# Side-chain changes in a minibinder against a Roadblock/LAMTOR2 domain

A lone tryptophan sits beside charged and polar residues at one end of this binding site, which continues across a largely nonpolar surface of helix and strands. The target is a Roadblock/LAMTOR2 domain-containing protein from Coscinodiscophyceae, and its partner is a 78-residue minibinder. All structures and binding outcomes here are computed predictions, not measurements.

Target: MSAIEETLERIQKQPGVEAYVILNNEGEILRRMPSMSQEVAEQYANKVKDLVKKAANATRDLNPEDKLKNLRIRTKTKEMLVSFATDSVVIIIQSWSHYMG

Starting binder: MSKAGKLALRIAYHIILLGLKARHYNNLKAMYDNGTSSKSKAELKAMMKEVKREMKQARALIKALKKQQREDAAEAAQ

Predicted structure:
Amino acid sequence: MSAIEETLERIQKQPGVEAYVILNNEGEILRRMPSMSQEVAEQYANKVKDLVKKAANATRDLNPEDKLKNLRIRTKTKEMLVSFATDSVVIIIQSWSHYMG
Amino acid sequence: MSKAGKLALRIAYHIILLGLKARHYNNLKAMYDNGTSSKSKAELKAMMKEVKREMKQARALIKALKKQQREDAAEAAQ
């Protein structure tokens, strides 16, 4: 098992992590958490592609020499974390309900 | 995937992992402060200490990987 795959497993085991999706830079799904249906993974991929485009544009417009490194979207029940590598986009979905008492 | 691409993905994964651990710590602290957990305060404090140790290690690893990334990029430019 590669160091990359080992780290992804560690991410999956963190409290509240419900899903992950790895995209290439064209928005195509490279990997999804096995429990996640292809249909749901595609919904996340499409929405994140739109969000990233708008966020990257806003970042560039406001600070031309800056670069978008990640997005964190926290809702009442969940947090979506989006992080970027050279050739890929990593999406992690974490539930708040794990900690709501 | 290239050596540079693998290193970048590895850095991204560890940054994600650090963020998840930071959230875990904050949630444990809230449970400790508010008494909203079935776990004892002593147990919560021990869990918080361990997560904080893991975060320190993750920060050190990320720093080392980013240094490697910069060194690899400088070497490739020669």
């Amino acid at each position: 098992m590669s160091a990359i795959e080992e780290t992804l497993e560690r991410i999956q085991k963190q409290p509240g992590v419900e899903a992950y999706v790895i995209l290439n830079n064209e928005g195509e799904i490279l990997r999804r958490m096995p429990s996640m249906s292809q249909e749901v993974a595609e919904q996340y991929a499409n929405k994140v592609k739109d969000l990233v485009k708008k966020a990257a544009n806003a970042t560039r417009d406001l600070n031309p020499e800056d670069k978008l490194k990640n997005l964190r979207i926290r809702t009442k029940t969940k947090e979506m974390l989006v992080s970027f590598a050279t050739d890929s986009v990593v999406i992690i979905i974490q539930s708040w309900s794990h900690y709501m008492g | 995937m290239s050596k540079a691409g693998k290193l970048a993905l590895r850095i991204a994964y560890h940054i994600i992992l650090l963020g998840l651990k930071a959230r875990h710590y904050n949630n444990l602290k809230a449970m400790y402060d508010n008494g909203t957990s079935s776990k004892s305060k002593a147990e919560l404090k021990a869990m918080m200490k361990e997560v904080k140790r893991e975060m320190k290690q993750a920060r050190a690893l990320i720093k080392a990987l980013k240094k490697q990334q910069r060194e690899d990029a400088a070497e490739a430019a020669q």

Each variant changes one binder residue in the current lead, initially the starting binder, which meets the target through its first helix.

## 1. Leu20Ala

Problem: What would you expect if Leu20Ala were applied to the binder?

Solution: Expect weaker binding, likely. Leu20 rests against target Gln14 and Val17, and alanine is probably too short to replace it. The variant has no reliable predicted placement.

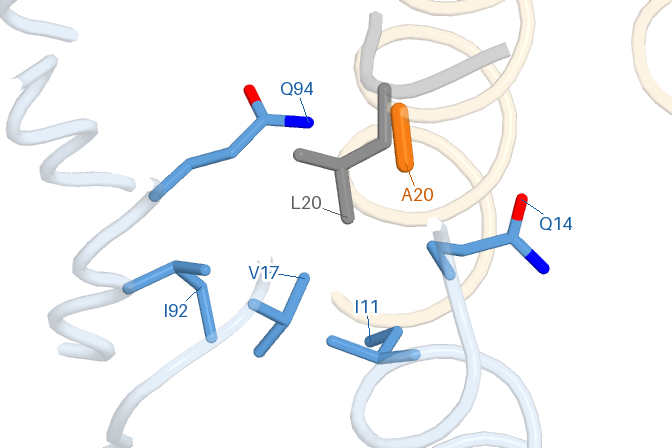
Leu20Ala overlaid on the earlier pose near target Gln14 and Val17, with the old side chain gray, the new orange and target residues blue. Each close-up shows one of several predicted models, with close polar atoms joined by dashes; some don't hold up in repeat predictions, and the text doesn't count them.

## 2. Leu20Tyr

Problem: Say we introduce Leu20Tyr. Gain, loss, or no real change?

Solution: A large predicted loss, with no convincing binding arrangement. The space beside target Gln14 and Val17 may suit leucine but not a bulky ring tipped with a hydroxyl.

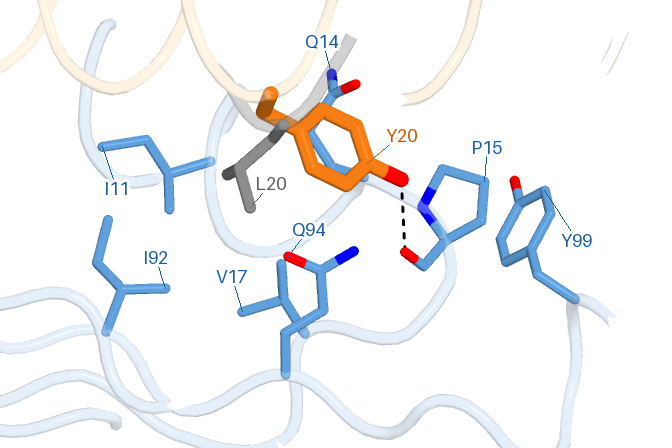
Leu20Tyr with target Gln14, Pro15 and Val17.

## 3. Leu17Phe

Problem: Does Leu17Phe impair binding?

Solution: Yes, predicted binding is severely impaired. Leu17 nestles among target Arg10, Ile11 and Gln14, whereas the variant's position is uncertain. Phenylalanine is also hydrophobic, so size or shape is the likely difficulty.

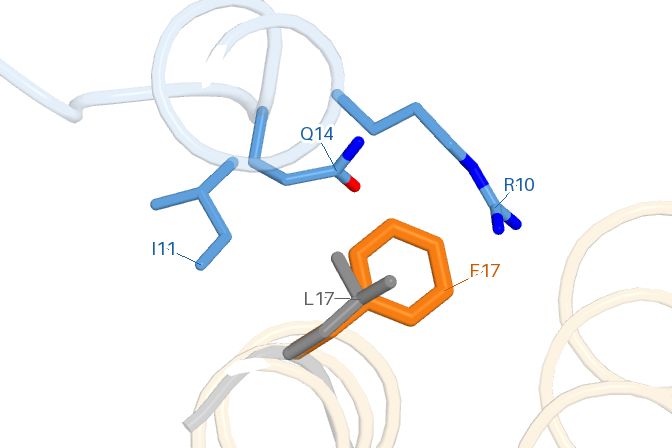
Leu17Phe with target Arg10, Ile11 and Gln14.

## 4. Ala8Leu

Problem: Is Ala8Leu harmful or helpful?

Solution: Very harmful, the prediction suggests. Ala8 lies against target Ala85, perhaps with too little room for a branched side chain. With leucine, no dependable complex emerges.

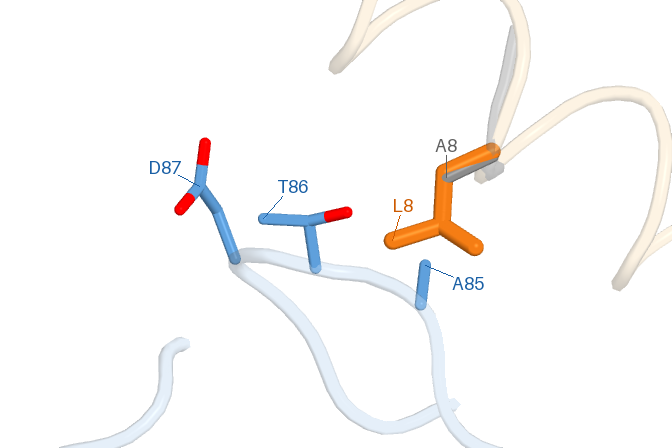
Ala8Leu overlaid on the earlier pose, with target Ala85, Thr86 and Asp87.

## 5. Leu20Gln

Problem: How does Leu20Gln compare with the current lead in affinity?

Solution: Its predicted affinity falls far short, and its placement is unresolved. Glutamine is near leucine in size but polar, suggesting that the contact with target Gln14 and Val17 needs hydrophobicity as well as fit.

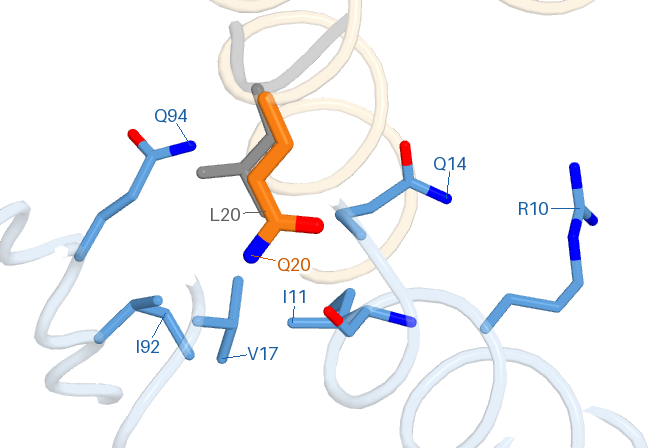
Leu20Gln overlaid on the earlier pose, with target Gln14, Val17 and Ile92.

## 6. Gly5Tyr

Problem: What would you expect from Gly5Tyr?

Solution: Expect roughly unchanged binding. Glycine only grazes target Asp87, while tyrosine hydrogen-bonds to it and also meets Thr86. Elsewhere, binder Ala12 gains a contact, but Lys6, Leu9 and Tyr13 give up packing, possibly cancelling the benefit. Glycine stays.

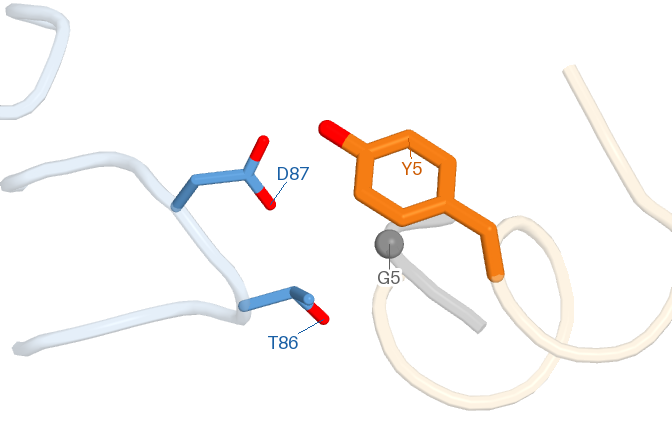
Gly5Tyr with target Thr86 and Asp87.

## 7. Ile16Glu

Problem: Say we introduce Ile16Glu. Gain, loss, or no real change?

Solution: A predicted loss. Ile16 sits among target Ile11, Leu81, Ser83, Val90 and Ile92. The variant docks differently, with Glu16 forming a salt bridge to target Lys53, probably because burying a charge in the original greasy patch is costly.

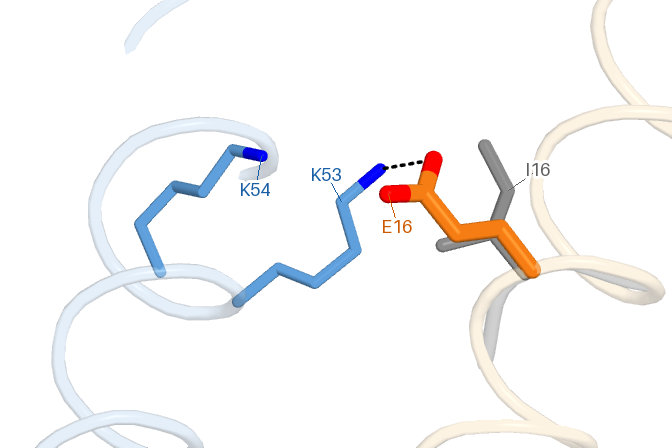
Ile16Glu with target Lys53 and Lys54, the old binder overlaid on the new pose.

## 8. Leu17Gln

Problem: Does Leu17Gln impair binding?

Solution: Yes, modelled binding drops sharply, leaving no trustworthy arrangement. An amide probably cannot replace leucine's nonpolar contact with target Ile11 and the carbon stems of Arg10 and Gln14.

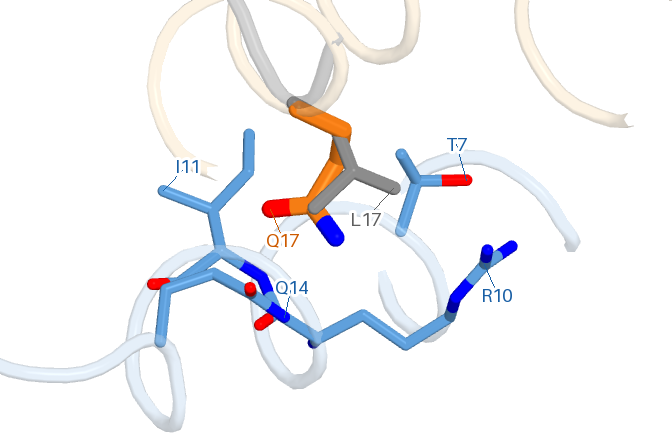
Leu17Gln overlaid on the earlier pose, with target Arg10, Ile11 and Gln14.

## 9. Leu61Glu

Problem: Is Leu61Glu harmful or helpful?

Solution: Helpful, by prediction, and this variant becomes the current lead. Position 61, on the second helix, makes no consistent target contact with either side chain. Binder Arg10 now reaches target Ile4 and binder Leu9 leaves target Ala85, but these shifts do not clearly explain the gain.

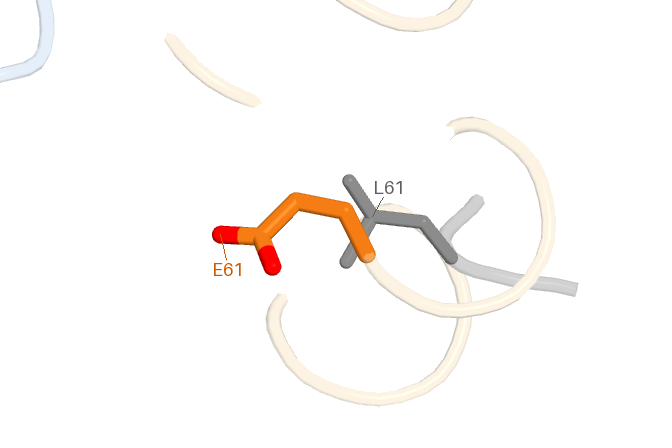
Leu61Glu, with no target residue close enough to draw.

## 10. Ile16Asn

Problem: How does Ile16Asn compare with the current lead in affinity?

Solution: It is predicted to fall far short and cannot be placed reliably. Even an uncharged polar group seems unwelcome among target Ile11, Leu81, Val90 and Ile92, whose side chains offer no hydrogen bonds to replace those with water.

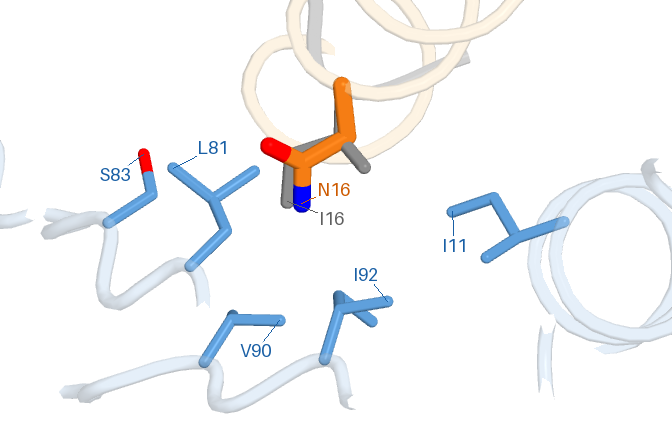
Ile16Asn overlaid on the earlier pose, with target Leu81, Val90 and Ile92.

## 11. Arg23Glu

Problem: What would you expect from Arg23Glu?

Solution: Expect much weaker binding, with no well-defined complex. Although close to the target's positive Arg72, binder Arg23 forms a salt bridge with target Glu79, hydrogen-bonds to Gln94 and leans on Trp96. Reversing the charge probably turns the attraction to Glu79 into repulsion.

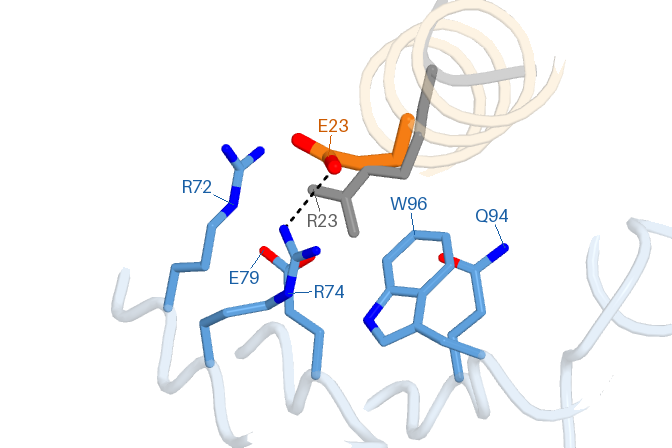
Arg23Glu with target Arg72, Glu79, Gln94 and Trp96.

## 12. Ala8Met

Problem: Say we introduce Ala8Met. Gain, loss, or no real change?

Solution: A computed loss. In the current lead, Ala8 just brushes target Ala85 and Thr86. Methionine presses against Thr86, but binder Ile16 loses target Leu81. As with leucine, extra bulk here may disturb how the helix sits.

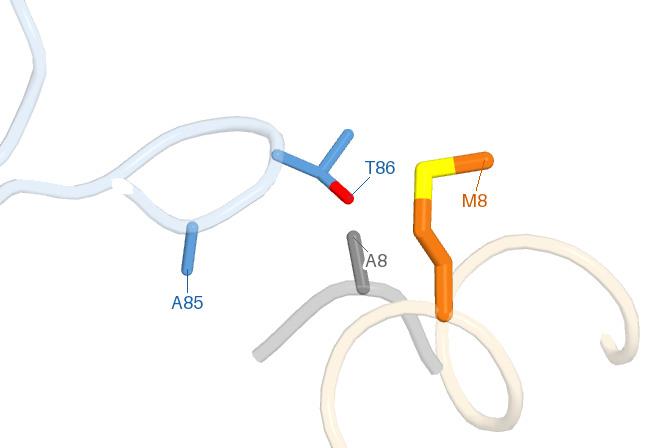
Ala8Met with target Ala85 and Thr86.

## 13. Ile16Leu

Problem: Does Ile16Leu impair binding?

Solution: Yes, predicted binding is impaired. Leucine keeps target Ser83, Val90 and Ile92 but loses Ile11 and Leu81. The two side chains are isomers, so the position of the branch appears to matter.

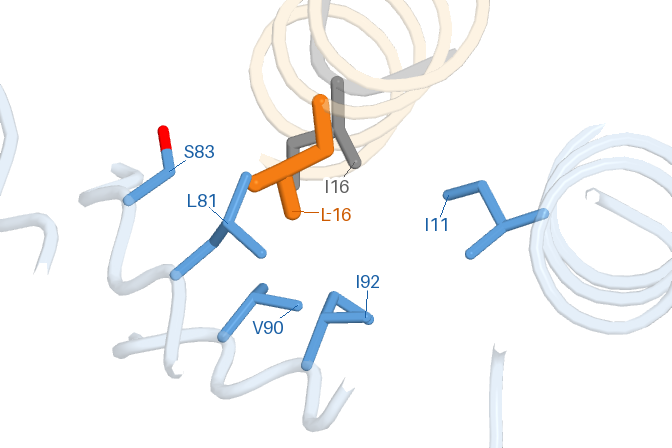
Ile16Leu with target Ile11, Leu81, Val90 and Ile92.

## 14. Ala12Leu

Problem: Is Ala12Leu harmful or helpful?

Solution: Helpful, as modelled, and it joins Leu61Glu in the current lead. Alanine scarcely reaches target Phe84 and Ala85; leucine contacts both, plus Ser83 and Val90. Covering more of these strands apparently outweighs binder Ile16 losing target Ser83.

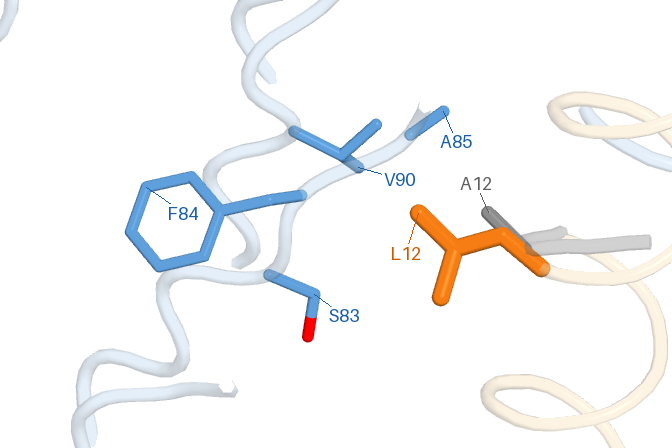
Ala12Leu with target Ser83, Phe84, Ala85 and Val90.

## 15. Lys21Ala

Problem: How does Lys21Ala compare with the current lead in affinity?

Solution: Predicted affinity matches closely, and the change is not kept. Lysine's contact with target Gln14 dwindles, and binder His24 loses its hydrogen bond to target Tyr99. Neither interaction appears essential.

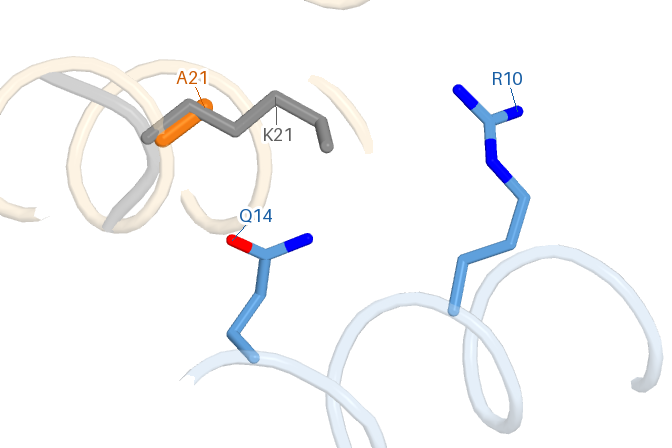
Lys21Ala with target Arg10 and Gln14.

## 16. Leu9Phe

Problem: What would you expect from Leu9Phe?

Solution: Expect far weaker binding, likely. Leu9 touches target Ile4 in the current lead, while the variant finds no convincing fit. A rigid ring may crowd this part of the interface.

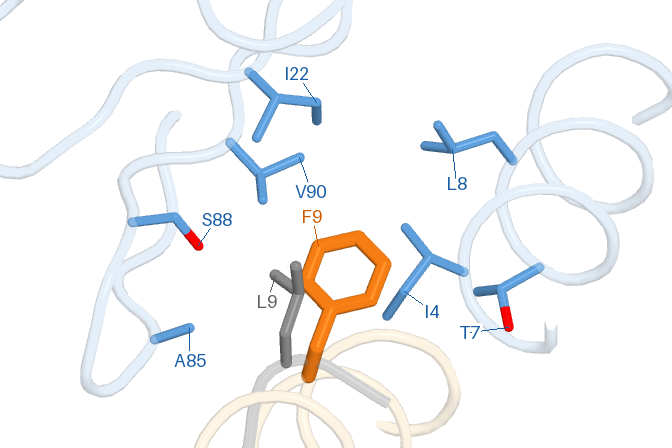
Leu9Phe with target Ile4, Leu8 and Ile22.

## 17. Lys21Trp

Problem: Say we introduce Lys21Trp. Gain, loss, or no real change?

Solution: No real change is predicted, so lysine stays. Tryptophan also lies against target Gln14, and a new salt bridge between binder Glu54 and target Arg10 brings no evident advantage. Position 21 seems tolerant of small and large residues alike.

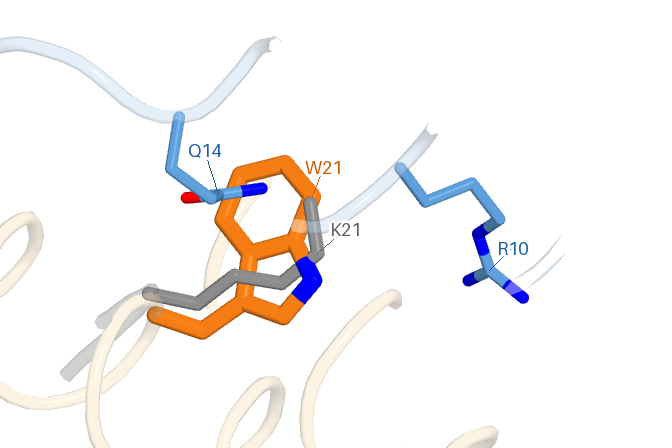
Lys21Trp with target Arg10 and Gln14.

## 18. Tyr13Leu

Problem: Does Tyr13Leu impair binding?

Solution: No, it greatly improves predicted binding and is kept. Leucine retains tyrosine's contacts with target Thr7, Leu8, Ile11 and Val90 while giving up Ile4 and Ile22. Binder Leu9 picks up target Ile22, and binder Ile16 loses target Ile11. A smaller side chain with no hydroxyl to bury may settle more comfortably into this nonpolar surface.

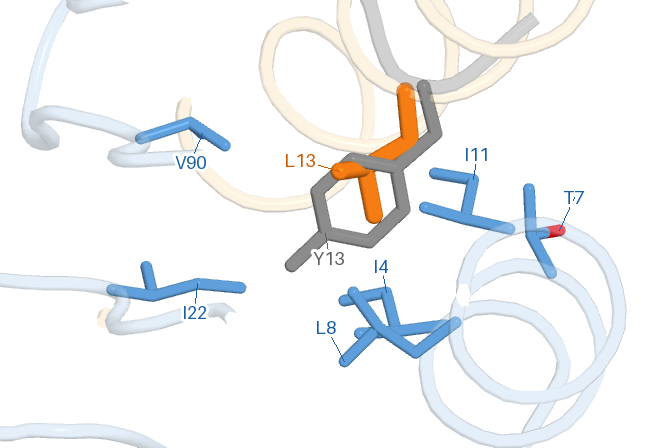
Tyr13Leu with target Thr7, Leu8, Ile11 and Val90.

## What this target wants

The best design overall is Ala12Leu/Tyr13Leu/Leu61Glu, predicted to bind far better than the start and with a confidently modelled interface.

Final binder: MSKAGKLALRILLHIILLGLKARHYNNLKAMYDNGTSSKSKAELKAMMKEVKREMKQARAEIKALKKQQREDAAEAAQ

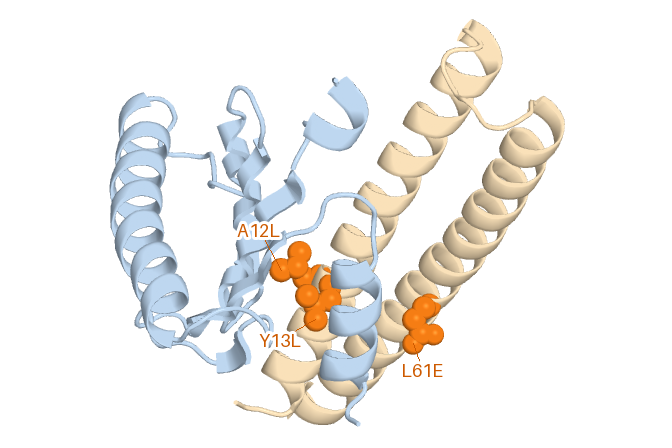
The final complex, with the target pale blue, the binder pale orange and the Ala12Leu/Tyr13Leu/Leu61Glu side chains as orange spheres.

The predictions favor an aliphatic face on the binder's first helix: leucine at 9, 12, 13, 17 and 20, and isoleucine at 16. Together these cover the target's helix around Ile11 and its strands around Val90. Alongside them, binder position 23 favors arginine, which engages target Glu79, Gln94 and Trp96.

Elsewhere on the binder, position 8 does best with the small alanine, while 5 and 21 tolerate the replacements tried. Glutamate is preferred to leucine at 61, for reasons the contacts leave open.

The predictions argue against aromatic rings at 9, 13, 17 and 20, polar side chains at 16, 17 and 20, shortening 20 to alanine, and a negative charge at 23. Even leucine falls short at 16, suggesting that hydrophobicity serves this target best when the shape also fits.